# Shaping a minibinder against a tRNA methyltransferase

A proline sits in a loop just ahead of a leucine-rich helix on our target, a bacterial tRNA methyltransferase. What should a 94-residue helical minibinder offer this surface? Every structure and binding outcome here comes from computation, and none from experiment.

Target: MEDKQVEQLEFDIRGQVCPSTLLTTLKEINRHSKALKAGELHLTVKTDARDATATIPQMVKNMGYAVSVVKQDGYYCIMVGKDV

Starting binder: SNREARLIAEEIQDIIDDLDDLPDAAIKLFEILNSKRDFQIDIKAFSKRDIRDIIRLSEKLLKKVENHPKRNSKKFKKLRRLIKQFLKKIRKYQ

Each round mutates the template, meaning the best binder so far.

## Round 1: p.Asp42Leu

Asp42, in binder helix 3, has no steady target contact. Does p.Asp42Leu cost us any binding?

Prediction: No, it gains a great deal, and this becomes the template. Leu42 rests against target Pro19 and Leu23, a nonpolar patch that probably suits it better than a charge. Binder Glu4 and Asp14 also engage target Ser20 and Lys27, respectively, while binder Phe39 leaves target Cys18 and Leu22.

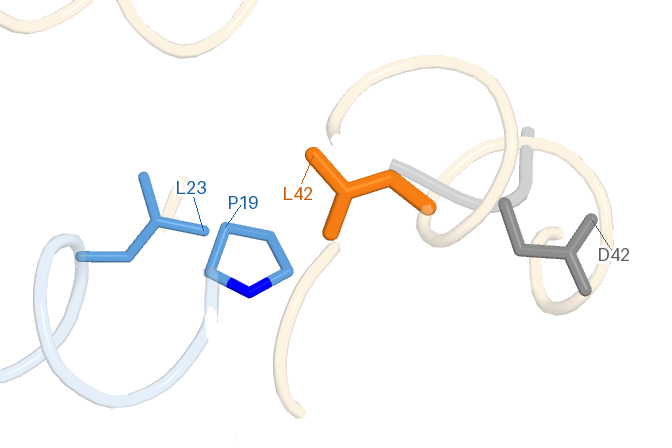
The p.Asp42Leu mutation, with the old binder overlaid on the new pose: old side chain gray, new orange, and target Pro19 and Leu23 blue. Here and below, any dashes link polar atoms that lie close in one sampled model; the text goes by what most predictions agree on, which may be fewer bonds.

## Round 2: p.Leu42Val

Binder Leu42 touches target Pro19 and Leu23. Would skipping p.Leu42Val mean missing a better binder?

Prediction: No, binding declines sharply. No reliable pose emerges, so we can only suspect that the shorter, beta-branched valine fits poorly.

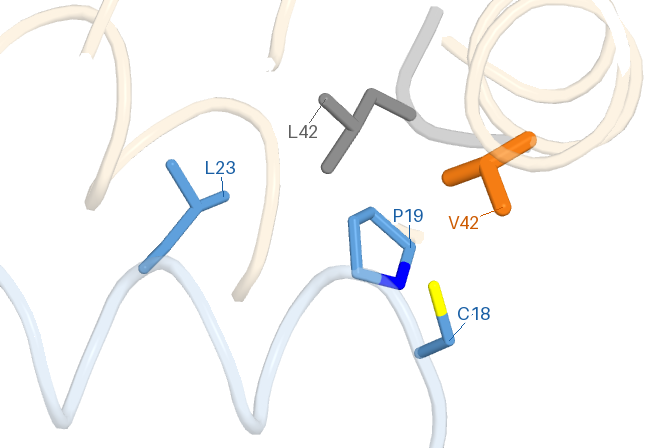
The p.Leu42Val mutation with target Cys18, Pro19 and Leu23.

## Round 3: p.Leu7Gln

Leu7, in binder helix 1, leans on target Lys27. Does p.Leu7Gln tend to improve or spoil binding?

Prediction: It tends to spoil it. Gln7 hydrogen-bonds to target Thr24, but binder Glu4 loses its bond to target Ser20. The exchange apparently fails to repay the lost leucine packing.

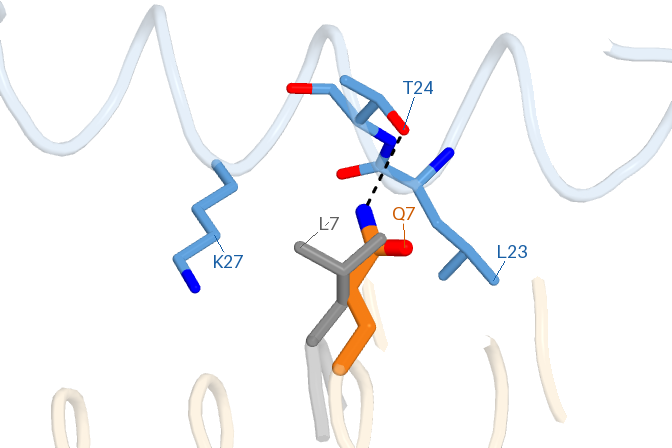
The p.Leu7Gln mutation with target Leu23, Thr24 and Lys27.

## Round 4: p.Leu29Phe

Leu29, in binder helix 2, meets target Leu26. Does p.Leu29Phe compromise binding?

Prediction: Yes, severely. The ring reaches target Leu23 as well as Leu26, but the salt bridge from binder Asp14 to target Lys27 disappears. The extra bulk may disturb the neighboring fit.

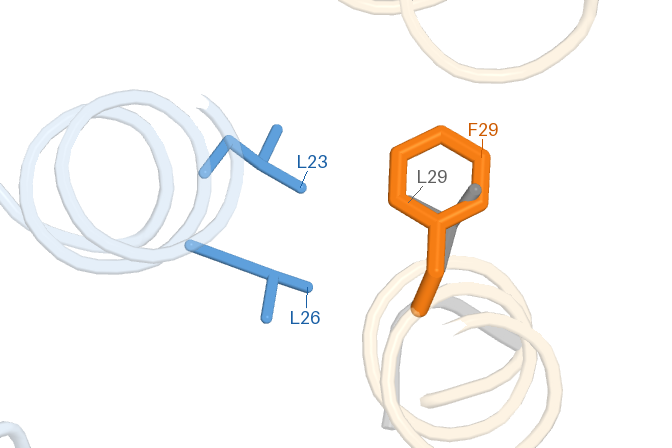
The p.Leu29Phe mutation with target Leu23 and Leu26.

## Round 5: p.Leu42Ala

Binder Leu42 still spans target Pro19 and Leu23. Does p.Leu42Ala cost us anything?

Prediction: Yes, much binding is lost. Ala42 keeps only Pro19, and nearby packing shifts, with binder Ile32 leaving target Leu23 and binder Ile41 leaving Pro19. A methyl group seems too small for this patch.

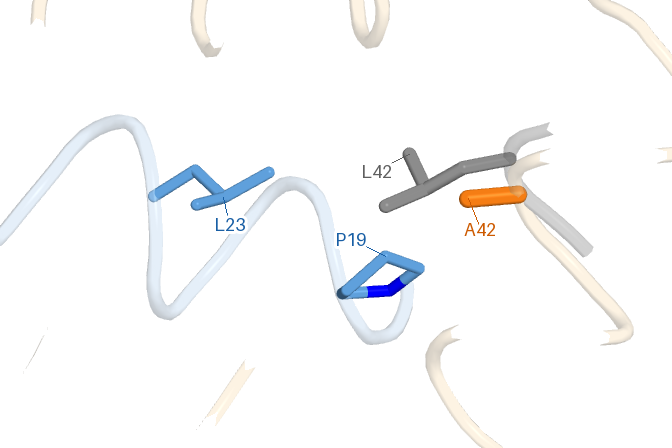
The p.Leu42Ala mutation with target Pro19 and Leu23.

## Round 6: p.Ala25Gly

Ala25, in binder helix 2, grazes target Leu26, Asn30 and Met63. Would dropping p.Ala25Gly mean missing a better binder?

Prediction: Yes, it binds far better and becomes the template. Gly25 grazes the same residues, while binder Glu11 gains packing against target Lys27. Removing the methyl may let the helices settle together, though the contacts hardly explain so large a gain.

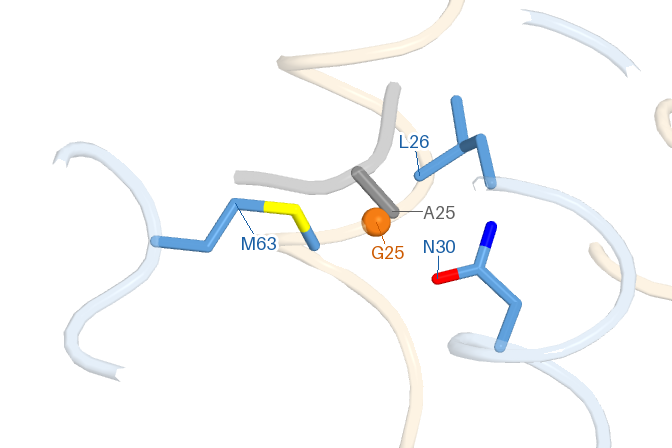
The p.Ala25Gly mutation with target Leu26, Asn30 and Met63.

## Round 7: p.Glu31Phe

Glu31, in binder helix 2, just brushes target Asn62. Does p.Glu31Phe improve or spoil binding?

Prediction: It spoils it. Phe31 finds no steady partner, so the mutation probably trades a well-solvated charge for an exposed oily ring.

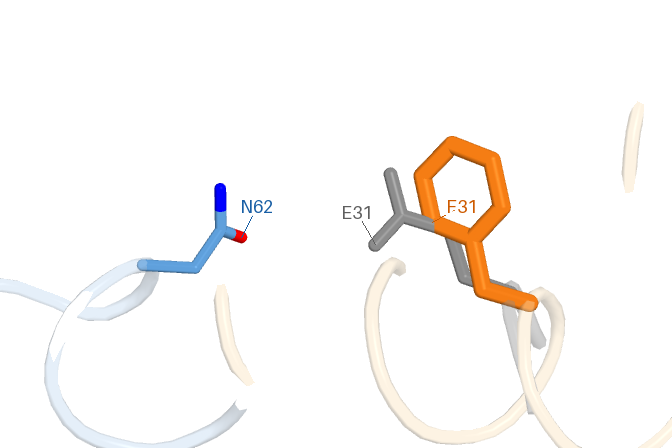
The p.Glu31Phe mutation with target Asn62.

## Round 8: p.Glu11Leu and p.Lys28Ala

Glu11, in binder helix 1, touches target Lys27 and Asn30. Lys28, in binder helix 2, touches target Leu26, Met59, Asn62 and Met63. Each hydrogen-bonds to its asparagine. Do p.Glu11Leu and p.Lys28Ala together compromise binding?

Prediction: No, they strengthen it, and both enter the template. Leu11 lies against target Leu23, Leu26 and Lys27, while Ala28 keeps Leu26 and both methionines. Binder Asp21 and Asp24 reach target Lys37 and Met63, respectively, although binder Leu42 loses target Leu23. Nonpolar packing plausibly outweighs the lost hydrogen bonds, but neither mutation can take sole credit.

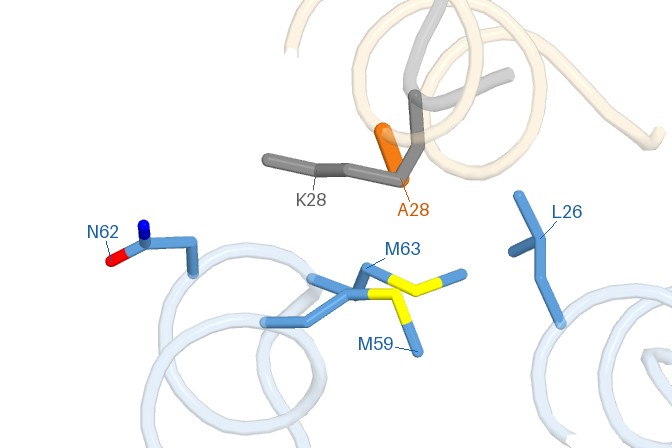
The p.Lys28Ala mutation with target Leu26, Met59, Asn62 and Met63.

## Round 9: p.Asp38Phe

Asp38, in binder helix 3, rests on target Pro19. Does p.Asp38Phe cost us any binding?

Prediction: No, binding holds about level, and the template stays. Phe38 touches target Cys18, Pro19 and Leu22, yet the wider contact brings no evident advantage.

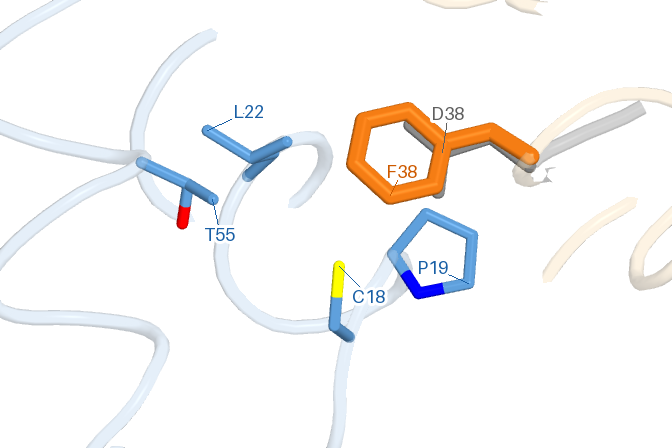
The p.Asp38Phe mutation with target Cys18, Pro19, Leu22 and Thr55.

## Round 10: p.Arg3Leu and p.Gly25His

Arg3, in binder helix 1, skims target Gln16, Ser20 and Thr24, while binder Gly25 skims target Leu26, Asn30 and Met63. Would skipping p.Arg3Leu with p.Gly25His mean missing a better binder?

Prediction: No, binding declines. Leu3 has no steady contact. His25 presses against target Leu26, Ile29, Asn30 and Met63, while binder Leu22 leaves Asn30. Crowding is plausible, but this pair alone cannot assign blame.

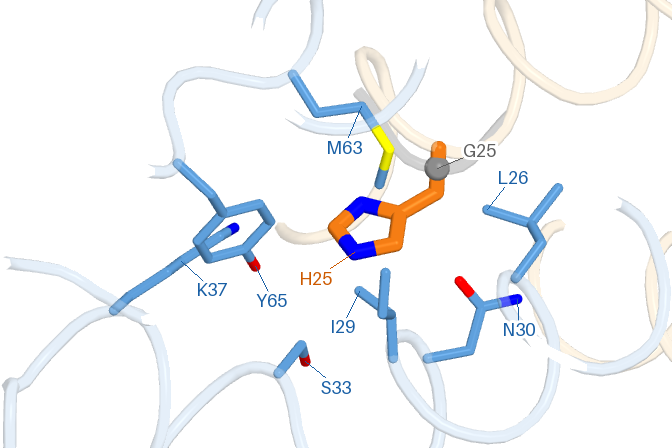
The p.Gly25His mutation with target residues including Leu26, Ile29, Asn30 and Met63.

## Round 11: p.Leu7Glu

Binder Leu7 now touches target Leu23 and Lys27. Does p.Leu7Glu improve or spoil binding?

Prediction: It seems to do neither, so the template stays. Glu7 hydrogen-bonds to target Thr24 and forms a salt bridge with target Lys27, as binder Asp14 loses its own. One charge pair may simply replace another, an option the neutral glutamine lacks.

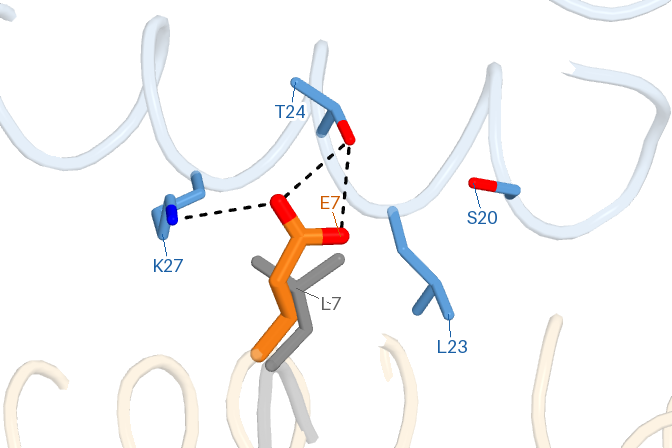
The p.Leu7Glu mutation with target Ser20, Leu23, Thr24 and Lys27.

## Round 12: p.Gly25Arg

Binder Gly25 lightly meets target Leu26, Asn30 and Met63. Does p.Gly25Arg compromise binding?

Prediction: Yes, binding weakens. Arg25 leans on Asn30, but binder Leu11 loses target Leu23, and binder Asp21 loses its backbone hydrogen bond to target Lys37. A side chain here may prop the surfaces apart.

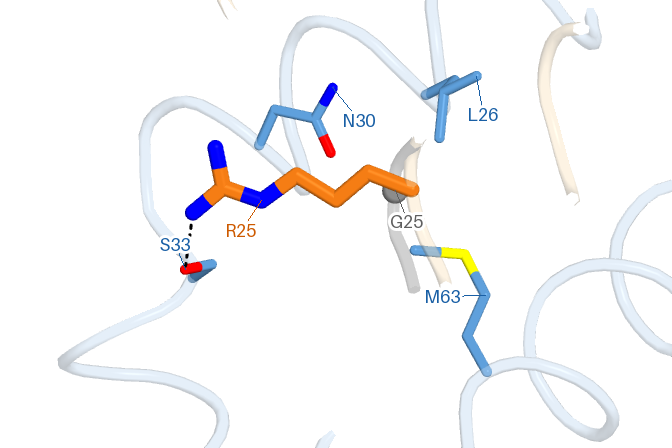
The p.Gly25Arg mutation with target Leu26, Asn30, Ser33 and Met63.

## Round 13: p.Leu42Met

Binder Leu42 now rests only on target Pro19. Does p.Leu42Met cost us anything?

Prediction: No, binding holds, and the template keeps leucine. Met42 retains Pro19, although binder Ile41 loses it. Flexible, nonpolar and similar in size, methionine probably fills much the same space.

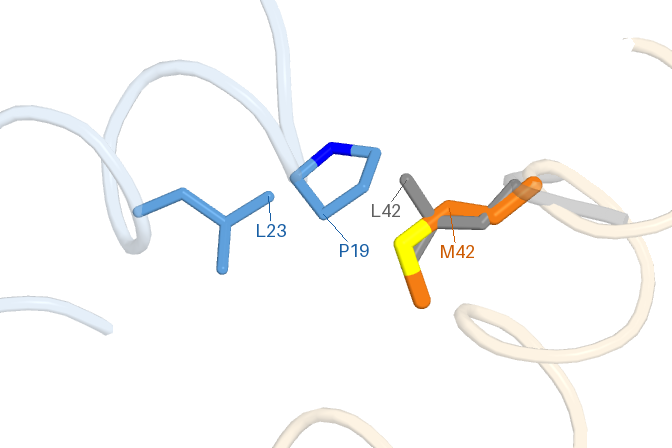
The p.Leu42Met mutation with target Pro19 and Leu23.

## Round 14: p.Asp21Tyr and p.Arg37Asn

Asp21, in binder helix 2, makes a backbone hydrogen bond to target Lys37. Arg37, in binder helix 3, scarcely reaches target Cys18 and Asp51. Would dropping p.Asp21Tyr with p.Arg37Asn mean missing a better binder?

Prediction: No, binding is about the same, and the template stays. Tyr21 lies against target Lys34, and Asn37 has no steady partner. A new salt bridge from binder Asp24 to target Lys37 may offset the lost bond.

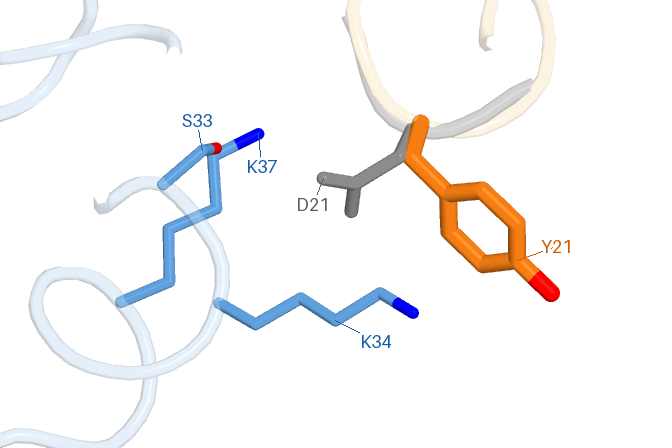
The p.Asp21Tyr mutation with target Ser33, Lys34 and Lys37.

## Round 15: p.Ala28Leu and p.Leu42Trp

Binder Ala28 meets target Leu26, Met59 and Met63, and binder Leu42 meets target Pro19. Do p.Ala28Leu and p.Leu42Trp together improve or spoil binding?

Prediction: They spoil it badly. Leu28 keeps the methionines but loses Leu26. Trp42 keeps Pro19, while binder Ile41 loses it. Either side chain, or both, may be too bulky.

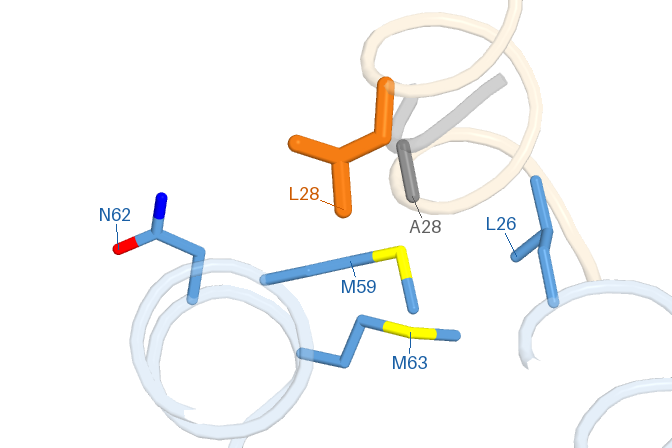
The p.Ala28Leu mutation with target Leu26, Met59, Asn62 and Met63.

## Round 16: p.Arg3Leu

Binder Arg3 grazes target Gln16, Ser20 and Thr24. Does p.Arg3Leu alone compromise binding?

Prediction: No, binding is essentially unchanged, and the template stays. Leu3 again has no steady contact. Its neutrality points to histidine as the likely liability in round 10.

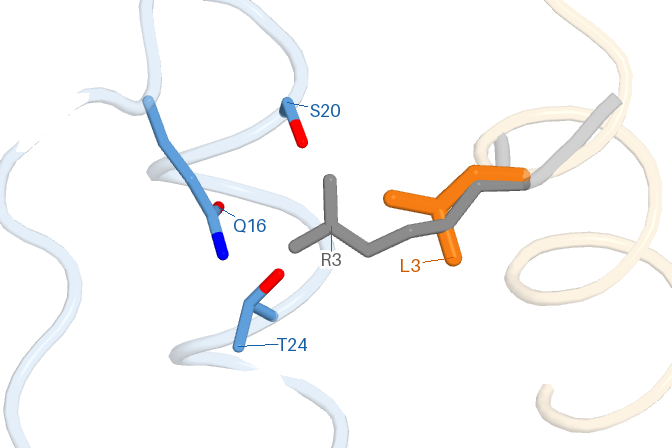
The p.Arg3Leu mutation with target Gln16, Ser20 and Thr24.

## Round 17: p.Asp38Thr

Binder Asp38 touches target Pro19. Does p.Asp38Thr cost us any binding?

Prediction: No, binding holds, and the template stays. Thr38 keeps Pro19, although binder Ile41 loses it. With aspartate, phenylalanine and threonine faring alike, this position appears permissive.

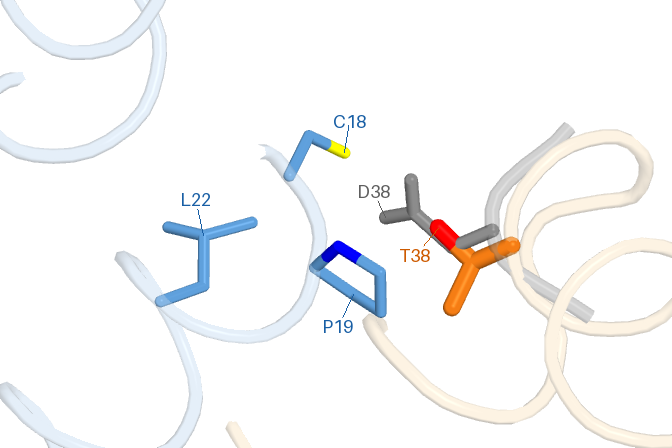
The p.Asp38Thr mutation with target Cys18, Pro19 and Leu22.

## What does this target want?

The best design comes from round 8. It carries p.Glu11Leu, p.Ala25Gly, p.Lys28Ala and p.Asp42Leu, and is predicted to bind far better than the start, with a confidently modelled interface.

Final binder: SNREARLIAELIQDIIDDLDDLPDGAIALFEILNSKRDFQILIKAFSKRDIRDIIRLSEKLLKKVENHPKRNSKKFKKLRRLIKQFLKKIRKYQ

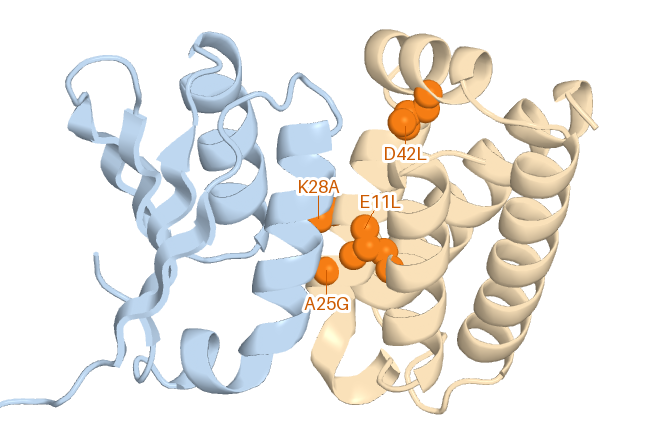
The final complex, target pale blue and binder pale orange, with side chains that differ from the start as orange spheres.

The predictions favor a closely fitted nonpolar center. That means leucine or methionine at binder position 42 against target Pro19, glycine at 25, and Leu11 together with Ala28 facing the target's leucines and methionines. Binder Ile8, Leu29, Ile32 and Ile41 complete the packing.

Around this center, the favored design pairs binder Glu10 and Asp14 with target Lys27, and binder Glu4 with target Ser20. Binder position 7 accepts leucine or glutamate, while 3 and 38 tolerate the changes tried.

In the binder, the predictions disfavor aspartate, alanine or valine at 42, side chains at 25, glutamine at 7, phenylalanine at 29 or 31, and enlarging 28 and 42 together. On this surface, a side chain of suitable size appears to matter more than one that touches more residues.